# Substitutions in an antibody Fv modelled against Pcc1

The target is transcription factor Pcc1 from the DPANN group: MKFRSKLSVYDDPATLHNVFSPEIEERARSQVSLKKAKGHVEFDIKADDAVAFRATVNSLMKLLLVFEKMKVLADGK

The starting Fv, numbered sequentially along each chain (residues without a VH or VL label belong to the target): VH: EVQLVESGGGLVQPGGSLRLSCAASGFTIKFKSMSWVRQAPGKGLEWVANITPDGGEKYYLDSLKGRFTISRDNAKNSLYLQMNSLRAEDTAVYYCARLHTLFDPNGEPWGQGTLVTVSS VL: DIQMTQSPSSLSASVGDRVTITCRASQGIVINLAWYQQKPGKAPKLLLYAVMLLQSGVPSRFSGSGSGTDFTLTISSLQPEDFATYYCQQHRQSPYTFGQGTKVEIK

The two are predicted to dock like this:
Amino acid sequence: MKFRSKLSVYDDPATLHNVFSPEIEERARSQVSLKKAKGHVEFDIKADDAVAFRATVNSLMKLLLVFEKMKVLADGK
Amino acid sequence: EVQLVESGGGLVQPGGSLRLSCAASGFTIKFKSMSWVRQAPGKGLEWVANITPDGGEKYYLDSLKGRFTISRDNAKNSLYLQMNSLRAEDTAVYYCARLHTLFDPNGEPWGQGTLVTVSS
Amino acid sequence: DIQMTQSPSSLSASVGDRVTITCRASQGIVINLAWYQQKPGKAPKLLLYAVMLLQSGVPSRFSGSGSGTDFTLTISSLQPEDFATYYCQQHRQSPYTFGQGTKVEIK
Repeated sequence: MKFRSKLSVYDDPATLHNVFSPEIEERARSQVSLKKAKGHVEFDIKADDAVAFRATVNSLMKLLLVFEKMKVLADGK
Repeated sequence: EVQLVESGGGLVQPGGSLRLSCAASGFTIKFKSMSWVRQAPGKGLEWVANITPDGGEKYYLDSLKGRFTISRDNAKNSLYLQMNSLRAEDTAVYYCARLHTLFDPNGEPWGQGTLVTVSS
Repeated sequence: DIQMTQSPSSLSASVGDRVTITCRASQGIVINLAWYQQKPGKAPKLLLYAVMLLQSGVPSRFSGSGSGTDFTLTISSLQPEDFATYYCQQHRQSPYTFGQGTKVEIK
């Protein structure tokens, strides 16, 4: 069973792409690719099984939660 | 067991050359950026160089450009550092490491280090 | 290049103390900040990544915080095995610089 998903993050695409681009690597059973678009960034996630898919999405979401928190702190709001 | 093992360190005179090797086992380096980090005796950590998974991009500490060359052989699961025109200030323990902190859920392996001593 | 400056360079503390180590970047860092622990004769060990995320197997007494250019590592209740040297590192841009280190010694 193979999985594919696209996650669009509507935020500062230049910063998101710059922060995450060096850290996006292929894995043995999964892969993440990153595309900067106007007004958002797209994370295209592929995995060979459900365990690999869940692990990849969880890791990405943990990083996105930290990014959101850091942006709120920087904005002072 | 995930392991990185450095070799090739030793005593060399100023102006000399050494080639360090790092053999990986328990994982493949093919999909990973790899780094060399050094530590002079009694001093802090200093990043030396980094190489992308396909070897297409190489990055160095500015003061080492032209003297040090990082390379990899993914088929042999190995990382290398060629050090030329060695100086006394290059004396350090050299670590091979996978420095990846944002999107790696299972730790960052470091080798045990290999000592390079540059002395007349 | 991004310079990383740690404070203090060393400190003495007792078991049970709360210890705070700071790291200041010469330029803004978003989330590309890690903390390492190193004991004498050993390779460094990753403690935290992405400013505040604990690496697997690291005790919850370690925590990270900060934003912009100022970052903090906190040990809530110092244990005997925590006497070591601590380094911050940025992965925002090459060269991926380390701070100069903070040695935590027994009082």

All structures and outcomes described here are model predictions, and none comes from an experiment.

## 1. VH Phe31, VH Leu102 and VL Met52

The first mutant has lysine in place of both VH Phe31 (CDR-H1) and VH Leu102 (CDR-H3), and tryptophan in place of VL Met52 (CDR-L2). Its predicted affinity falls below that of the starting design, which remains the template. VH Lys31 still rests against Glu26, and VL Trp52 adds Met70 to its contacts with Val66 and Lys69. VH Lys102 forms a salt bridge with Glu23 but gives up packing on Leu63, while VH Lys32 loses its bridge to Glu25. These losses may outweigh the gains.

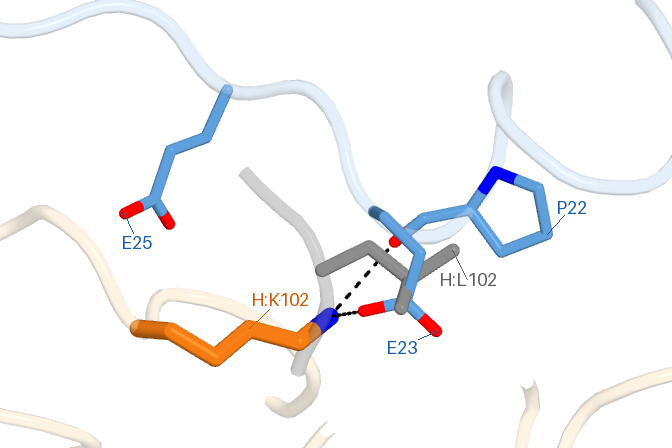
Lysine in place of VH Leu102 near Pro22, Glu23 and Glu25, with the old binder laid onto the new pose, the old side chain gray, the new one orange and target residues blue. Throughout, dashed lines are the polar contacts of just the one model drawn; the text follows the consensus of the predictions, so the two can differ.

## 2. VL Val30

With isoleucine in place of VL Val30 (CDR-L1), the modelled interaction keeps its strength, and the template is unchanged. Both side chains lie against Val19 and Phe67, so the extra carbon apparently adds little on this hydrophobic surface.

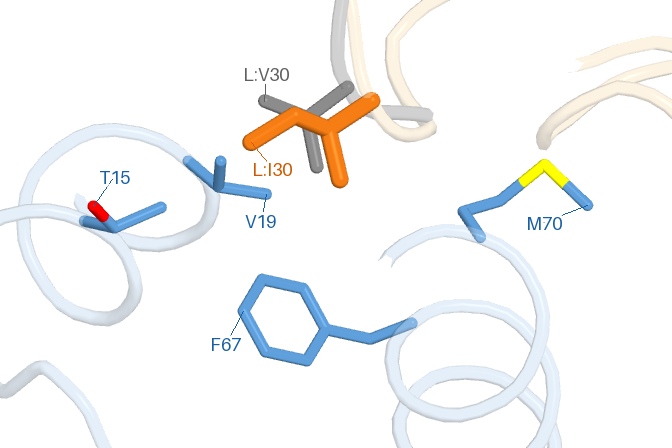
Isoleucine in place of VL Val30, with Thr15, Val19, Phe67 and Met70.

## 3. VH Thr101 and VL Met52

Arginine in place of VH Thr101 (CDR-H3), with glutamate in place of VL Met52, is a predicted winner for binding and becomes the template. The threonine only grazes Glu23, whereas the longer, positive arginine bridges to both Glu23 and Glu25. VL Glu52 keeps methionine's contacts with Val66 and Lys69 and adds a salt bridge to that lysine. Both substitutions complement nearby charges, and either or both could supply the gain.

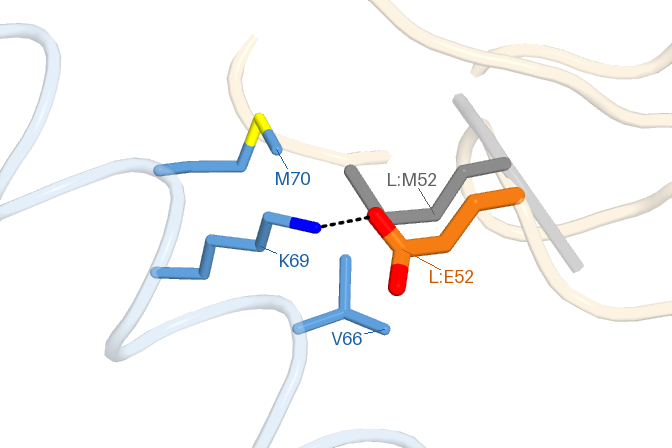
Glutamate in place of VL Met52, with Val66, Lys69 and Met70.

## 4. VH Phe31, VH Leu102 and VL Asn32

This mutant has lysine in place of VH Phe31, alanine in place of VH Leu102 and lysine in place of VL Asn32 (CDR-L1). It is computed to be affinity-lowering and is set aside. The lysines form salt bridges with Glu26 and Glu23, respectively, but VH Arg101 loses its own bridge to Glu23. VH Ala102 still touches Leu63 but no longer packs against Phe20 or Glu23, a possible cost of its small size.

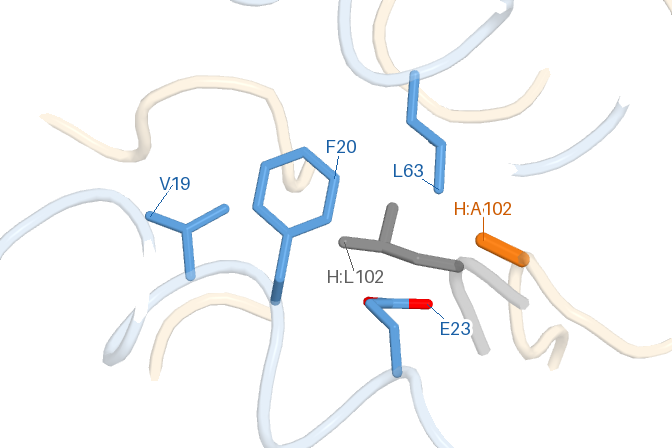
Alanine in place of VH Leu102, with Val19, Phe20, Glu23 and Leu63.

## 5. VL Asn32

Lysine in place of VL Asn32, now alone, is predicted to enhance affinity and joins the template. Asparagine offers Glu23 a hydrogen bond. Lysine offers a salt bridge, packs against Val19 and Glu23, and hydrogen-bonds to the Val19 backbone. Its reach and charge probably explain the gain, which points to the VH substitutions as the source of the preceding loss.

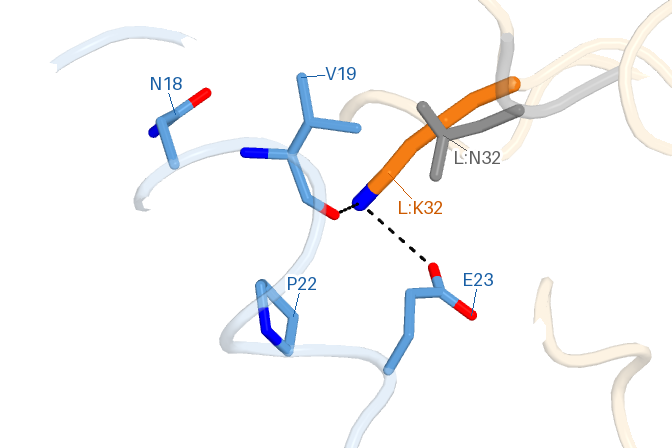
Lysine in place of VL Asn32, with Asn18, Val19, Pro22 and Glu23.

## 6. VH Leu102, VH Asp104 and VL Arg92

With methionine in place of VH Leu102, asparagine in place of VH Asp104 (CDR-H3) and tyrosine in place of VL Arg92 (CDR-L3), predicted affinity decreases, and the template stands. Methionine reproduces leucine's contacts, tyrosine keeps the hydrogen bond to Asn18, and neither residue at VH 104 engages the target consistently. VH Arg98 loses a salt bridge to Glu25, but the contacts otherwise leave the decline unexplained.

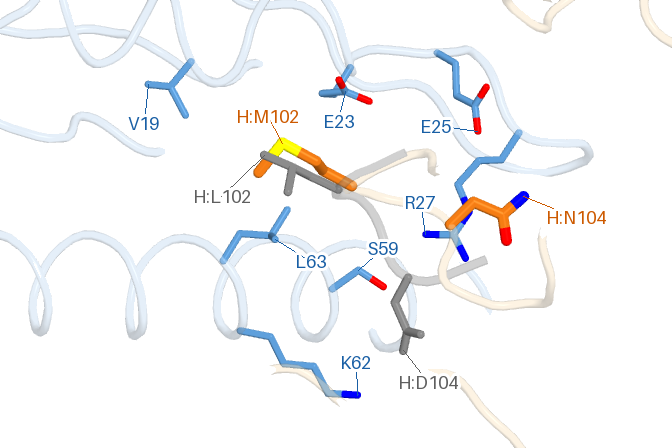
Methionine in place of VH Leu102 and asparagine in place of VH Asp104, with Val19, Glu23, Glu25, Arg27, Ser59, Lys62 and Leu63.

## 7. VL Glu52

With alanine in place of VL Glu52, the modelled interaction loses strength, so glutamate stays. Alanine holds neither the packing on Val66 nor the salt bridge to Lys69. No other contact changes, suggesting that glutamate contributes directly through its length, its charge or both.

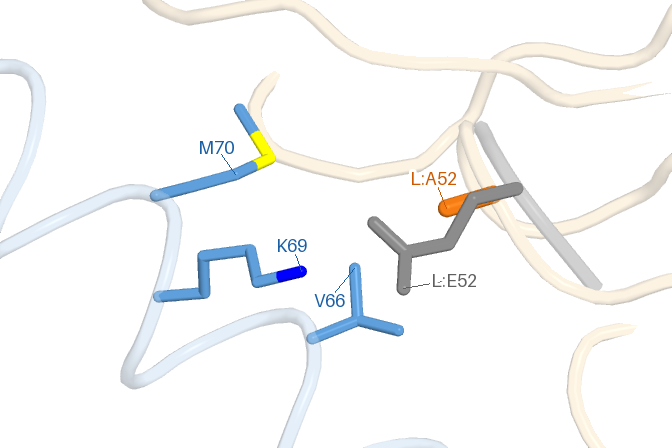
Alanine in place of VL Glu52, with Val66, Lys69 and Met70.

## 8. VH Arg101 and VL Val51

Serine in place of both VH Arg101 and VL Val51 (CDR-L2) is a predicted loser by a wide margin and is not retained. The mutant cannot be placed reliably on the target. In the template, the arginine bonds to Glu23, Glu25 and the Pro22 backbone, and the valine lies against Met70. Small, polar serine is probably a poor stand-in for either role.

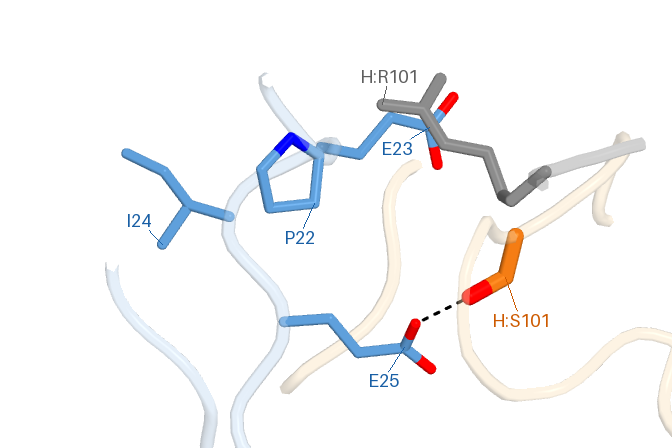
Serine in place of VH Arg101, with Pro22, Glu23, Ile24 and Glu25.

## 9. VH Phe31, His100 and Phe103

This mutant has lysine in place of VH Phe31 and leucine in place of both VH His100 and VH Phe103 (CDR-H3). It is computed to be affinity-enhancing and becomes the template. VH Lys31 adds a salt bridge to its packing on Glu26, while VH Leu100, like histidine, only brushes Glu23. VH Leu103 keeps Ile24, Leu60 and Leu63, trades Phe20 and Glu23 for Ser59, and makes a backbone hydrogen bond to Arg27. These gains seem to outweigh the bridges to Glu25 lost by VH Arg98 and VH Arg101, although no single substitution can be credited.

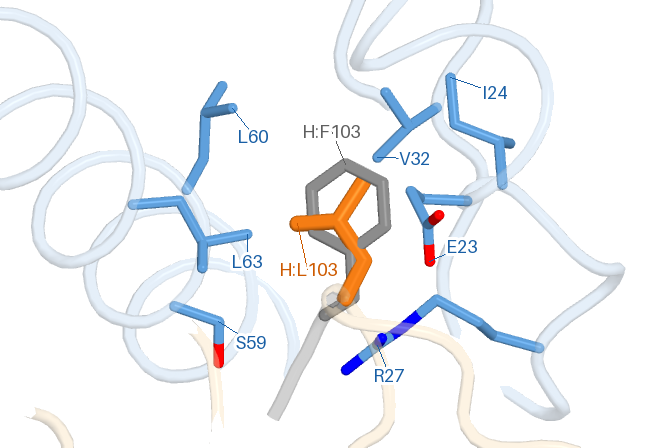
Leucine in place of VH Phe103, with Glu23, Ile24, Arg27, Val32, Ser59, Leu60 and Leu63.

## 10. VH Pro53, VH Leu102 and VL Arg92

With alanine in place of VH Pro53 (CDR-H2), methionine in place of VH Leu102 and tyrosine in place of VL Arg92, the mutant is predicted to preserve affinity. The template is kept. Alanine drops a marginal contact with Glu25, methionine mimics leucine, and tyrosine gives up the bond to Asn18. VH Arg98 and VH Arg101 regain bridges to Glu25, perhaps offsetting lost bonds to Glu23.

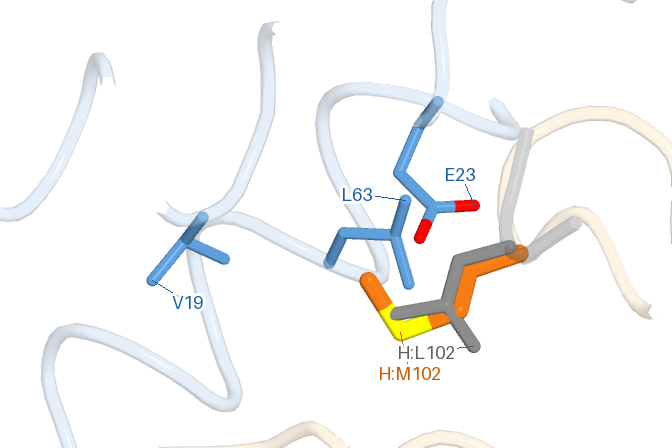
Methionine in place of VH Leu102, with Val19, Glu23 and Leu63.

## 11. VH Lys58 and Leu102

With threonine in place of VH Lys58 (CDR-H2) and methionine in place of VH Leu102, predicted affinity is maintained, and neither is adopted. VH 58 has no lasting target contact in either form. Methionine, hydrophobic and close to leucine in size, keeps the packing on Glu23 and Leu63 and the backbone bond to Glu23.

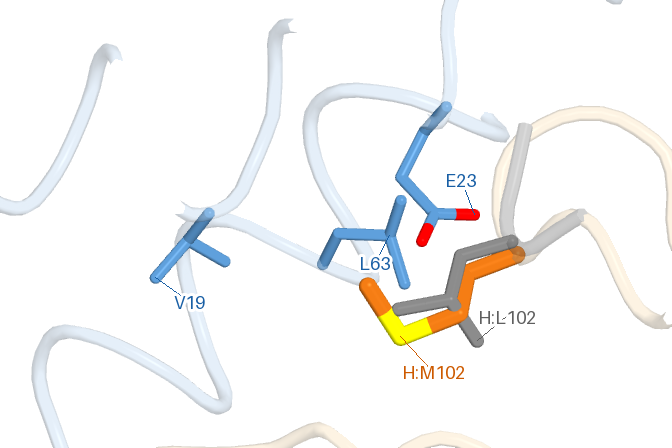
Methionine in place of VH Leu102, with Val19, Glu23 and Leu63.

## 12. VL Tyr49 and Ala50

With valine in place of VL Tyr49 (framework) and glycine in place of VL Ala50 (CDR-L2), the modelled interaction loses much of its strength, and the template stands. Valine forfeits tyrosine's light contact with Lys62 and Leu63, while glycine, like alanine, skims Leu63 and Val66. Such small changes do not explain so large a loss. The original pair may support the neighbouring loops, since VH Arg101 and VH Leu103 also shift their contacts.

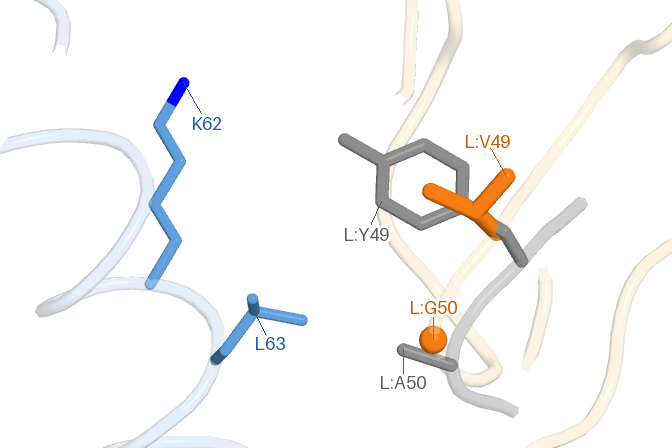
Valine in place of VL Tyr49 and glycine in place of VL Ala50, with Lys62 and Leu63.

## 13. VH Pro53, VL Ile31 and VL His91

Methionine in place of VH Pro53, with arginine in place of both VL Ile31 (CDR-L1) and VL His91 (CDR-L3), is a heavy loser in the predictions and is dropped. No dependable binding arrangement emerges. In the template, the proline scarcely meets Glu25, the histidine hydrogen-bonds to Glu23, and the isoleucine nestles against Val19, Leu63, Val66 and Phe67. Putting a charge into that hydrophobic patch is a plausible cause, though it is not tested alone.

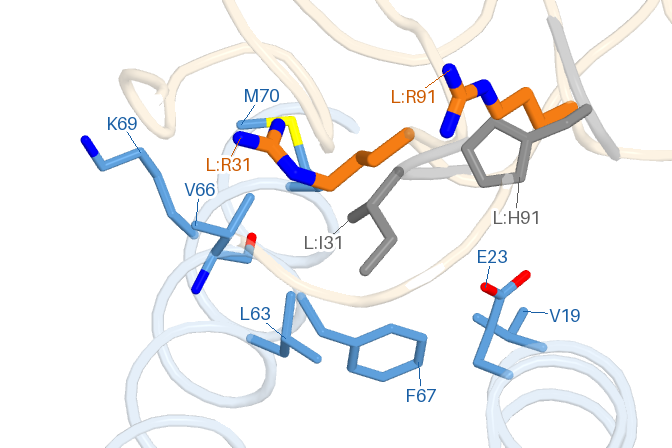
Arginine in place of VL Ile31 and VL His91, laid onto the earlier design's pose, with Val19, Glu23, Leu63, Val66, Phe67, Lys69 and Met70.

## 14. VH Lys32 and Ser33

The mutant with arginine in place of VH Lys32 and alanine in place of VH Ser33 (both CDR-H1) is computed to be affinity-lowering and is not kept. The lysine touches Glu25 only lightly, but the serine hydrogen-bonds to it through both backbone and side chain. Neither replacement holds the target, and VH Arg101 loses its bonds to Pro22 and Glu23. The serine hydroxyl may therefore help anchor the acidic loop.

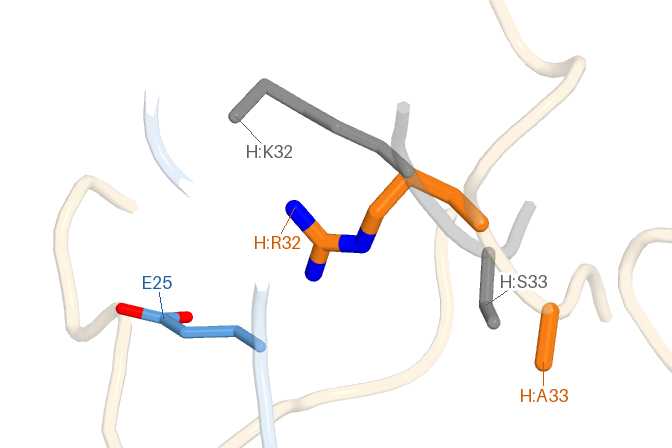
Arginine in place of VH Lys32 and alanine in place of VH Ser33, with Glu25.

## 15. VH Arg101, VH Asp104 and VL His91

Glycine in place of VH Arg101, tyrosine in place of VH Asp104 and threonine in place of VL His91 are together predicted to reduce affinity, leaving the template unchanged. Tyrosine gains packing on Arg27 and Thr56. However, glycine replaces arginine's many contacts with a backbone bond to Glu23, threonine loses histidine's bond to that residue, and VH Ser33 releases Glu25. The new packing apparently cannot compensate for the thinner polar network.

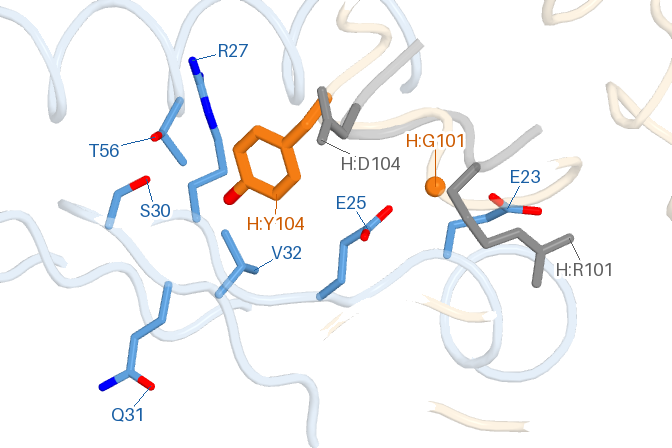
Glycine in place of VH Arg101 and tyrosine in place of VH Asp104, with Glu23, Glu25, Arg27, Ser30, Gln31, Val32 and Thr56.

## 16. VH Leu103, VL Ile31 and VL Arg92

With isoleucine in place of VH Leu103, tryptophan in place of VL Ile31 and threonine in place of VL Arg92, predicted affinity decreases sharply, and the template stands. Isoleucine trades Ser59 and Leu60 for Glu23, and threonine loses the bond to Asn18. Tryptophan adds Phe20, but VL Val30 and VL Lys32 both stop packing on Val19, suggesting that the bulky ring displaces its neighbours.

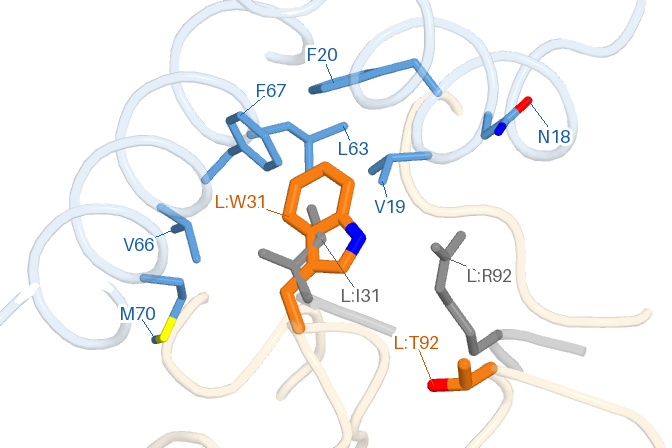
Tryptophan in place of VL Ile31 and threonine in place of VL Arg92, with Asn18, Val19, Phe20, Leu63, Val66, Phe67 and Met70.

## 17. VH Asp104

With asparagine in place of VH Asp104, the modelled interaction keeps the strength of the template, which is retained. Both residues merely graze Arg27, so the negative charge seems to contribute little.

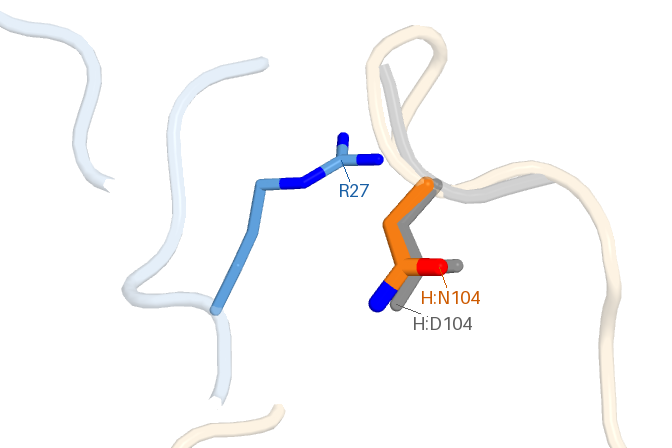
Asparagine in place of VH Asp104, with Arg27.

## 18. VH Leu102 and VL Arg92

Methionine in place of VH Leu102, with tyrosine in place of VL Arg92, is predicted to be neutral for binding and is not adopted. Methionine again matches leucine's contacts, while tyrosine exchanges the Asn18 bond for a faint touch on Val19, suggesting that this bond is dispensable. The substitutions of mutant 6 thus appear tolerated when split up on this later template.

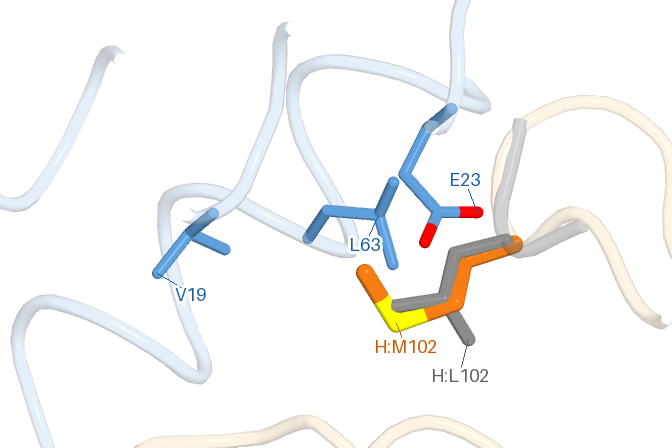
Methionine in place of VH Leu102, with Val19, Glu23 and Leu63.

## The best design and what Pcc1 favors

Mutant 9 is the best design, with a confidently modelled interface and far stronger predicted binding than the start. It carries forward VH Lys31, Leu100, Arg101 and Leu103, and VL Lys32 and Glu52.

Its sequences are: VH: EVQLVESGGGLVQPGGSLRLSCAASGFTIKKKSMSWVRQAPGKGLEWVANITPDGGEKYYLDSLKGRFTISRDNAKNSLYLQMNSLRAEDTAVYYCARLLRLLDPNGEPWGQGTLVTVSS VL: DIQMTQSPSSLSASVGDRVTITCRASQGIVIKLAWYQQKPGKAPKLLLYAVELLQSGVPSRFSGSGSGTDFTLTISSLQPEDFATYYCQQHRQSPYTFGQGTKVEIK

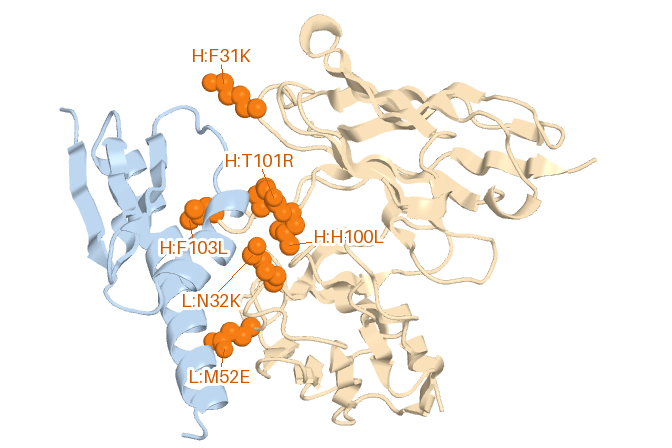
The final complex, with the target pale blue, the binder pale orange and side chains that differ from the start as orange spheres.

The predictions favor positive charges and hydrogen-bond donors facing Glu23, Glu25 and Glu26, supplied by VH Lys31, Ser33 and Arg101 and by VL Lys32 and His91. Across from Lys69, they favor glutamate at VL 52. The two VL substitutions have the firmest support, because each position is tested alone.

On the nonpolar helical surface, the predictions favor medium-sized hydrophobic side chains: leucine or methionine at VH 102 against Leu63, leucine at VH 103 against Ile24, Leu60 and Leu63, valine or isoleucine at VL 30 and isoleucine at VL 31 against Val19 and Phe67, and valine at VL 51 against Met70. VH 58, VH 104 and VL 92 appear more tolerant.

They disfavor alanine at VL 52 and, on evidence from combined substitutions only, charge or bulk at VL 31, lysine or alanine at VH 102, removal of the VH Arg101 or VH Ser33 side-chain bonds, and shrinking VL Tyr49 and Ala50 together.